The target is a Rieske domain-containing protein from Actinomycetota.

Target sequence: MGGPGPGWIRLCDADILPGTTVEATLADEDLVVWRTAGGVPCVMDARCPHQWTHLAFEGVVDGEELLCLTHFWRFTTDGAGWKENADGRRDRKGDIGVRGCLEMDGTIWTRQPESQPDPSPDRSSDRSAGG

Starting nanobody: EVQLVESGGGLVQAGGSLRLFCAASGFTFSKSNMAWLRQAPGKRREWVAYINTRGIANYADSVRDRFTISRDNAKNTVSLQMNSLKPEDTAIYFCAAQRGYITAGSDSYYDKAHWGQGTQVTVSS

Predicted complex (target, then binder):
Amino acid sequence: MGGPGPGWIRLCDADILPGTTVEATLADEDLVVWRTAGGVPCVMDARCPHQWTHLAFEGVVDGEELLCLTHFWRFTTDGAGWKENADGRRDRKGDIGVRGCLEMDGTIWTRQPESQPDPSPDRSSDRSAGG
Amino acid sequence: EVQLVESGGGLVQAGGSLRLFCAASGFTFSKSNMAWLRQAPGKRREWVAYINTRGIANYADSVRDRFTISRDNAKNTVSLQMNSLKPEDTAIYFCAAQRGYITAGSDSYYDKAHWGQGTQVTVSS
């Protein structure tokens, strides 16, 4: 597959609307692809760590965060989990896995799963850990 | 083939209400997320409302308590109920269909988001 280099796989066209979520799968893993209201793309594990809620369906984008509707945990684009209490204070909660996400030339790319192919026998340039 | 046809636009007084409709054909409507966007003259197109395949809705802050999106999978329609309209809501309103599911790395990935031609909403004082 062409694109940004080794270790990246094509996910979709960059037509994910700001403020929305889409269900995705990659190699048997359930993912949610979403875009903040400001247009920043993100690829996350689909399951909220608290109650296993599927965030593509029971999550909504609120500004720059993904809000789980079951117990109102919030996740930033780097996966940090929070819950806002009734008095407006925020408590740190469990994190959710985030995949590499790169938008290039009208396409959203993500990182392949951990089991990436080994580099060629010539290892002078080391592993292709793209970012 | 894929068609999204908006209707229900018109002229309305500030404080009034209007209901937009979008008729969809040429794709599996029940497996698509649906959205309304709007564009005022000289401005960027902005997101207004979104409803996923399971009926969960979300809204832009500027309309959250005034607009309601709904979908009817039996009729392949999505609607936007707009209450308490303001002159700032004046725009062309577009219906959009977004895929509800992605299989990463699949060659069967064929469709892009689709857009209607839009319907004009004008809110006068």

Every structure here, and every gain, loss or lack of change in binding, is computed rather than measured.

What do N52S in CDR2 and Y101D, A104H and K112G in CDR3 do to the starting design? The original residues contact the target's Phe57, Glu23/Thr25, Thr25/Leu26 and Asp13, respectively.

Result: Predicted affinity falls sharply, and no reliable pose emerges. Aspartate near target Glu23 may be repelled, though any of the four changes could contribute. The starting design remains the parent.

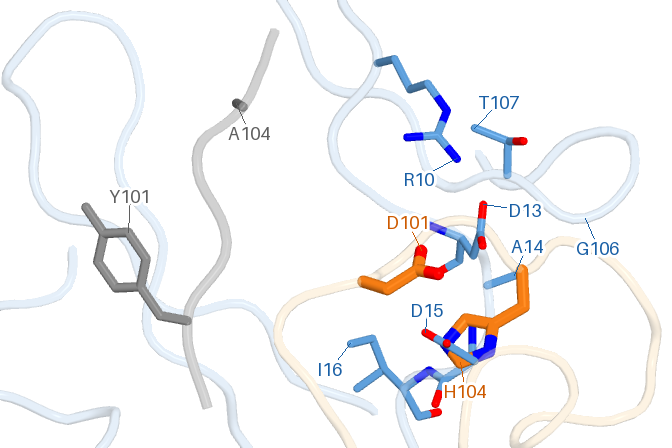
A104H and Y101D overlaid on the parent's pose, with old side chains gray, new ones orange and target residues, including Arg10 and Asp13, blue. Dashes in these pictures mark polar contacts in a single prediction; the discussion ignores those that don't recur across predictions.

How does a mutant with T53F, N58Y, Q98L and D111Y fare? Binder Asn58 and Gln98 hydrogen-bond to the target backbone at Val61 and Leu17, while Thr53 and Asp111 only graze the target.

Result: It is predicted to bind much worse and cannot be placed with confidence. Leucine cannot make glutamine's side-chain hydrogen bonds, which is one possible cause.

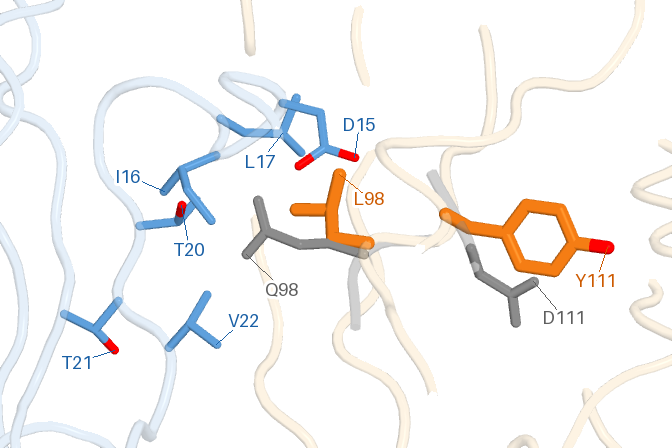
Q98L and D111Y overlaid near target Asp15, Leu17 and Thr20.

What about G100A, T103V, Y109S and K112Y, all in CDR3? Gly100 pairs backbones with target Glu23, Thr103 brushes Thr25, Tyr109 has no stable contact, and Lys112 rests against Asp13.

Result: The modelled interaction gets far weaker. With no dependable pose, contacts cannot show which change is responsible.

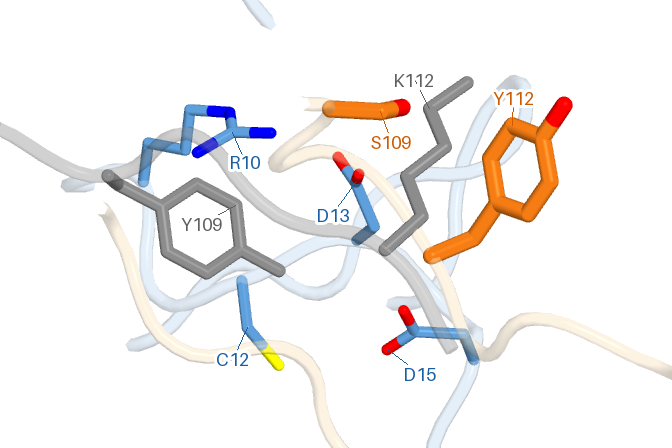
K112Y and Y109S overlaid near target Arg10, Asp13 and Asp15.

Binder Ile102 lies against target Leu11, Cys12, Val22 and Ala24, while Arg54, Gly105 and Ala113 meet target Phe57, Arg10 and Asp15. What follows from R54M, I102E, G105W and A113H?

Result: By the model, this mutant is much less likely to bind, and its placement is uncertain. Putting a charge into the hydrophobic patch around position 102 is a plausible cost.

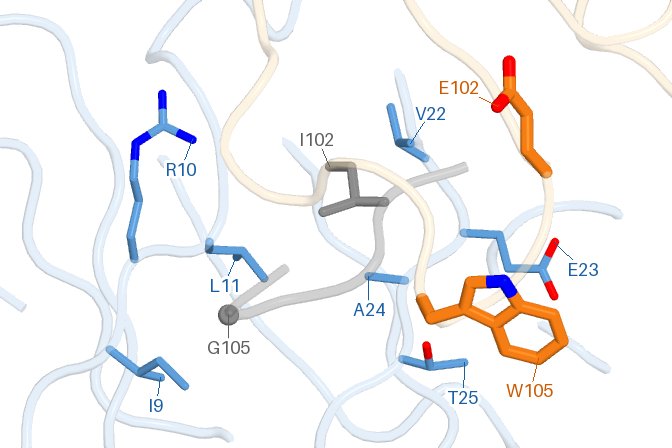
I102E and G105W overlaid near target Arg10, Leu11 and Val22.

How do S32Y in CDR1, A57P in CDR2, and G100A and T103V in CDR3 compare? Ser32 has no regular partner, Ala57 and Thr103 skim target Val60 and Thr25, and Gly100 bonds to the Glu23 backbone.

Result: Predicted affinity rises, and this mutant becomes the parent. The four positions keep the same contacts, while binder Ile56 gains packing against target Glu58. Proline, alanine and valine may favor the bound loop shapes, but no change is isolated. The earlier loss with G100A and T103V now points toward Y109S or K112Y.

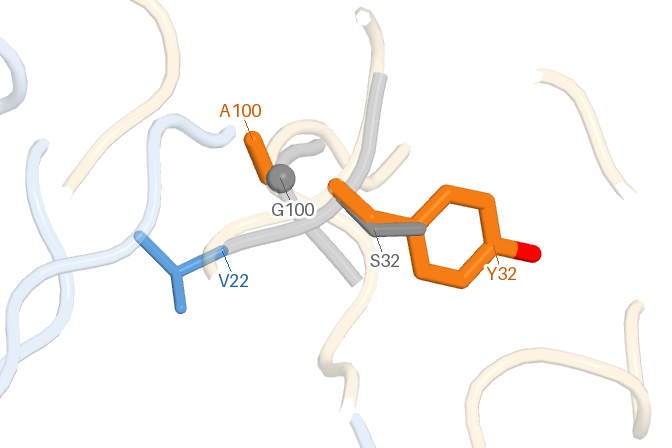
G100A and S32Y, with target Val22.

In this parent, Asp111 and Lys112 form salt bridges with target Arg10 and Asp13, Ile56 touches Glu58, and CDR1's Lys31 has no lasting contact. What do K31R, I56F, D111N and K112E do?

Result: The modelled interaction weakens greatly, leaving no trustworthy pose. Removing both salt bridges and placing glutamate near target Asp13 probably contribute.

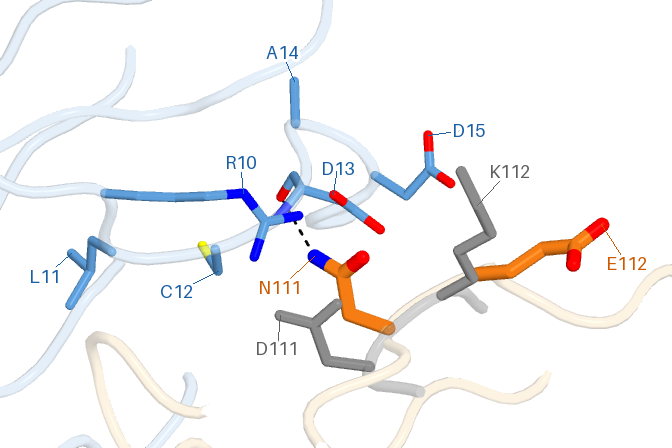
D111N and K112E, with target Arg10, Cys12 and Asp13.

What if the reversions P57A and A100G accompany Y110F and K112R? Pro57 grazes target Val60, Ala100 pairs with Glu23, Tyr110 lacks a steady partner, and Lys112 bridges to Asp13.

Result: The mutant is predicted to bind worse. Phe110 gains contact with target Arg10, but Arg112 only brushes Asp13 and Asp15, and binder Asp111 loses its packing with Cys12 and hydrogen bond to Asp13. The reversions may also loosen the loops.

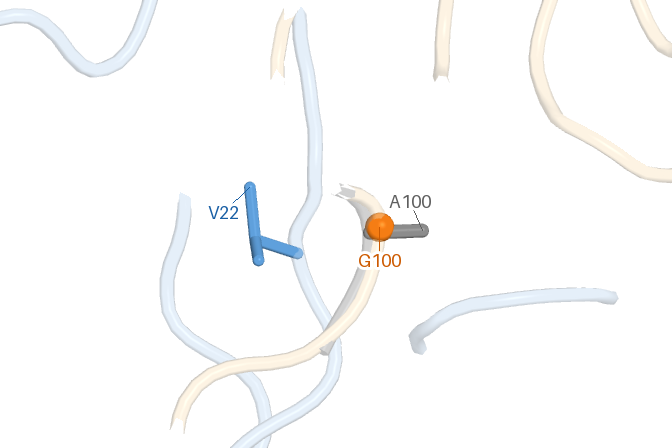
A100G, with target Val22.

How does the parent respond to P57A, I102Y, V103G and A104D? Ile102 and Ala104 pair with the target strand at Glu23 and Thr25 and together cover Leu11, Val22 and Leu26; Pro57 and Val103 make only light contact.

Result: Predicted affinity drops steeply, with no settled pose. Tyrosine may be too bulky and aspartate too polar for this patch, while glycine could slacken the paired strand.

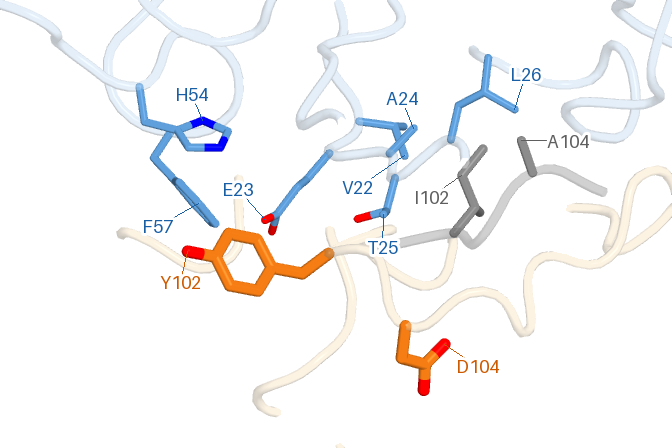
I102Y and A104D overlaid near target Val22 through Leu26.

Binder Asn52 hydrogen-bonds to the backbone of target Phe57, and Ala104, Asp111 and Ala113 contact target Leu11/Leu26, Arg10 and Asp15, among others. What is the effect of N52H, A104T, D111N and A113M?

Result: Binding becomes far less likely, by the model, and the pose is unresolved. Larger groups may crowd the two alanine sites, and neutral Asn111 cannot form a salt bridge.

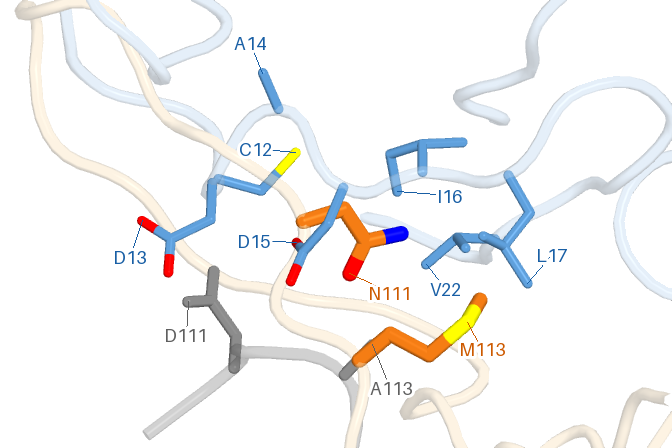
D111N and A113M overlaid near target Asp13, Asp15 and Leu17.

What happens when Y32S, A100G and V103T are joined by G105P? Ala100 and Gly105 make backbone hydrogen bonds with target Glu23 and Arg10, Val103 skims Thr25, and Tyr32 has no stable contact.

Result: This mutant is predicted to bind far worse, without a convincing pose. Proline lacks an amide hydrogen and restricts the backbone, so it may disrupt pairing with Arg10, although the reversions could also matter.

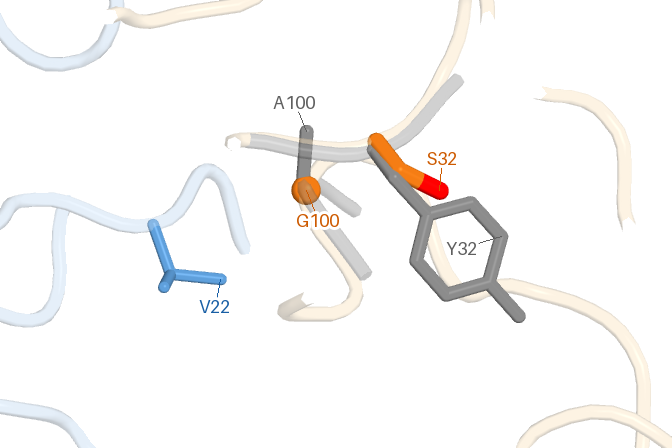
A100G and Y32S overlaid near target Val22.

Tyr50 in CDR2 lies against target Gly19 and Thr20, and Lys112 pairs with the charge of target Asp13. How do Y50M and K112R fare?

Result: The modelled interaction gets stronger, and both changes pass into the parent. Met50 keeps the same partners, and Arg112 packs against Asp13. Binder Ala96 and Gln98 gain packing with target Leu17, and framework Leu37 shifts from Leu17 to Pro18. Gln98 loses target Val22, and Asp111 its bridge to Arg10. Flexible methionine may help the binder settle against this loop, but the two changes are not separated.

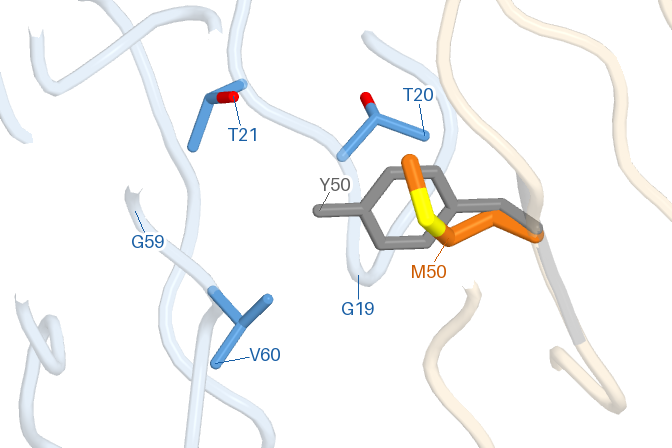
Y50M, with target Gly19, Thr20 and Thr21.

What do M50Y, A100G, V103T and G105P do to the new parent? The old residues meet target Gly19/Thr20, Glu23, Thr25 (lightly) and Arg10, respectively.

Result: There is a large fall in predicted affinity, and no pose is reliable. A100G, V103T and G105P again occur together in a large loss. Proline is the main suspect, since the starting design docks with Gly100 and Thr103.

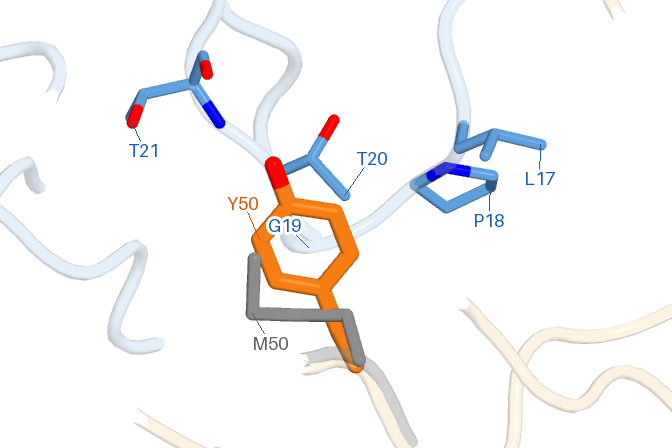
M50Y overlaid near target Leu17 through Thr21.

And what of Y32S, M50Y, P57T and V103T? Met50 rests on target Gly19 and Thr20, Pro57 and Val103 graze Val60 and Thr25, and Tyr32 has no consistent partner.

Result: The mutant is less likely to bind, by the model. Tyr50 adds a hydrogen bond to the backbone of target Thr21, but binder Leu37 and Ile56 lose their packing with Pro18 and Glu58. The extra bond apparently does not make up for what is lost.

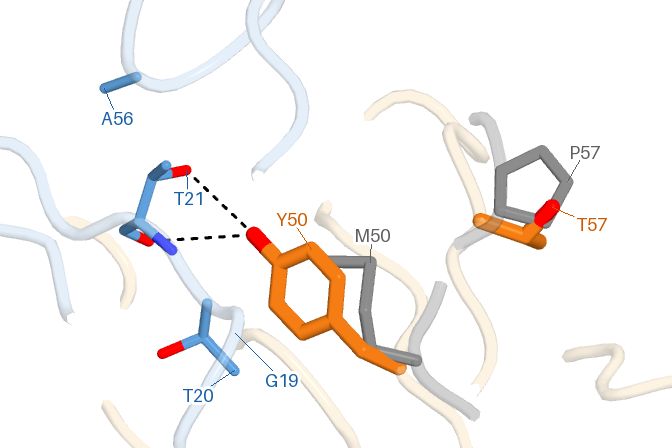
M50Y and P57T, with target Thr20, Thr21 and Ala56.

Binder Asn52 bonds to the backbone of Phe57 in a target helix, and Tyr101 lies across target Glu23 and Thr25, hydrogen-bonding to the latter. What comes of N52S and Y101E?

Result: The modelled interaction is much weaker. Ser52 has no steady contact, Glu101 packs against target Phe57 and the like-charged Glu23, and several packing contacts shift elsewhere. Serine is probably too short for the hydrogen bond, and glutamate is probably repelled.

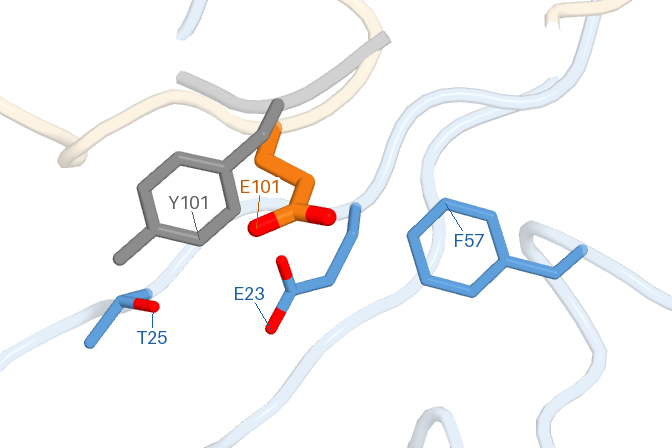
Y101E, with target Glu23, Thr25 and Phe57.

How do I56V and Q98K compare with the parent? Ile56 touches target Glu58 and Leu69, while Gln98 sits against Ile16 and Leu17 and bonds to the Leu17 backbone.

Result: Predicted affinity is far lower, and the binder finds no clear position. Lysine may bury a charge among hydrophobic residues, and valine offers less reach for packing.

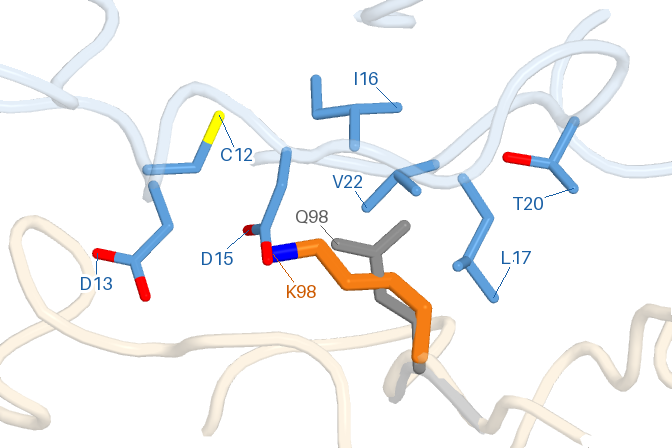
Q98K overlaid near target Ile16, Leu17 and Val22.

What is the effect of A35M in CDR1 with N52L, P57V and Q98L? Ala35 and Pro57 just reach target Leu17 and Val60; Asn52 and Gln98 hydrogen-bond to the target backbone.

Result: The mutant is predicted to bind much worse, with no credible pose. Replacing both amides with leucine removes their hydrogen-bonding groups, a likely part of the loss.

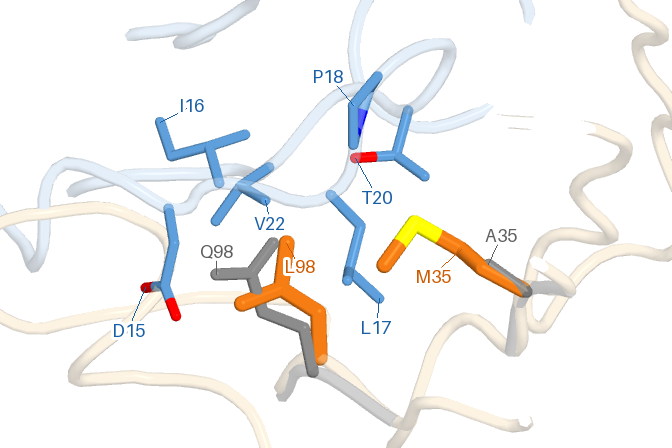
Q98L and A35M overlaid near target Leu17, Pro18 and Thr20.

In CDR2, Arg54 touches target Phe57 and forms a salt bridge with Glu58, and Asn58 bonds to the Val61 backbone. In CDR3, Ser106 hydrogen-bonds to target Arg10, and Asp107 bridges to it while lying near Asp13. What do R54L, N58G, S106V and D107T do?

Result: The mutant is predicted to bind better, and all four changes are kept. Leu54 retains Phe57, Thr107 hydrogen-bonds to Arg10, and Gly58 and Val106 make only slight contact. Framework Arg64 gains a salt bridge with target Asp62, though binder Asp61 also nears that charge. Gln98 regains Val22, while Met50 and Arg112 lose some packing. Leucine may suit the aromatic ring, and threonine may relieve repulsion from Asp13, but neither is tested alone.

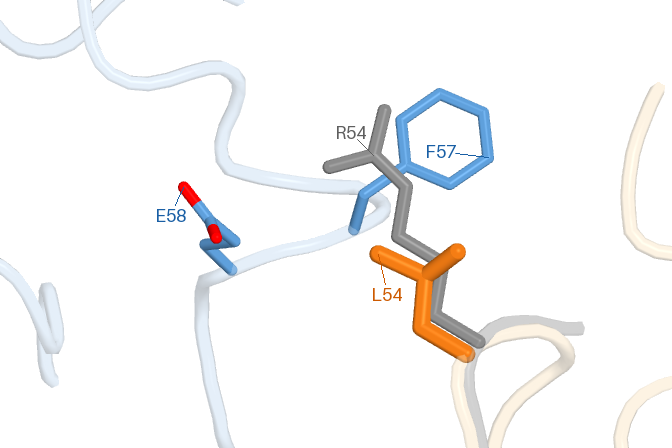
R54L, with target Phe57 and Glu58.

This last mutant is the best overall and is predicted to bind far better than the start, with a confidently modelled interface. It carries S32Y, Y50M, R54L, A57P, N58G, G100A, T103V, S106V, D107T and K112R.

Final sequence: EVQLVESGGGLVQAGGSLRLFCAASGFTFSKYNMAWLRQAPGKRREWVAMINTLGIPGYADSVRDRFTISRDNAKNTVSLQMNSLKPEDTAIYFCAAQRAYIVAGVTSYYDRAHWGQGTQVTVSS

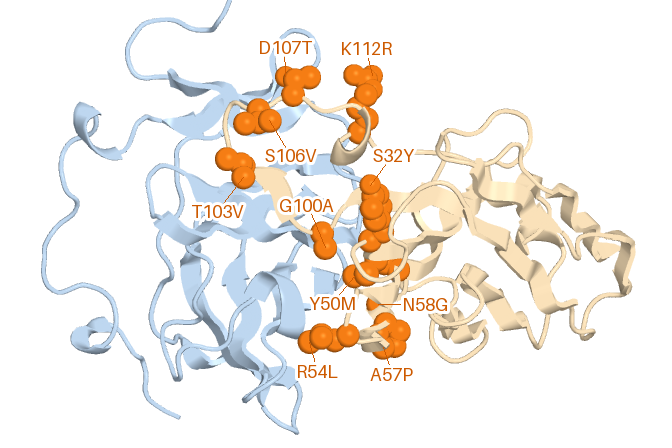
The final complex, with the target pale blue, the binder pale orange and side chains that differ from the start as orange spheres.

For this target, the predictions favor a CDR3 whose positions 100, 102, 104 and 105 pair backbones with target Glu23, Thr25 and Arg10. The preferred side chains are tyrosine at 101, isoleucine at 102, and small residues at 104, 105 and 113. They also favor the amides Asn52 and Gln98 for bonding to the target backbone, hydrophobic residues at 50, 54 and 56, and a positive residue at 112, where the final arginine forms a salt bridge with target Asp13. Framework Leu37, Trp47 and Trp115 cover target Leu17 through Gly19.

The predictions disfavor mutants with acidic residues at 101, 102, 104 or 112, proline at 105, or replacements for the two amides. Because every mutant combines changes, each preference for a single position remains an inference.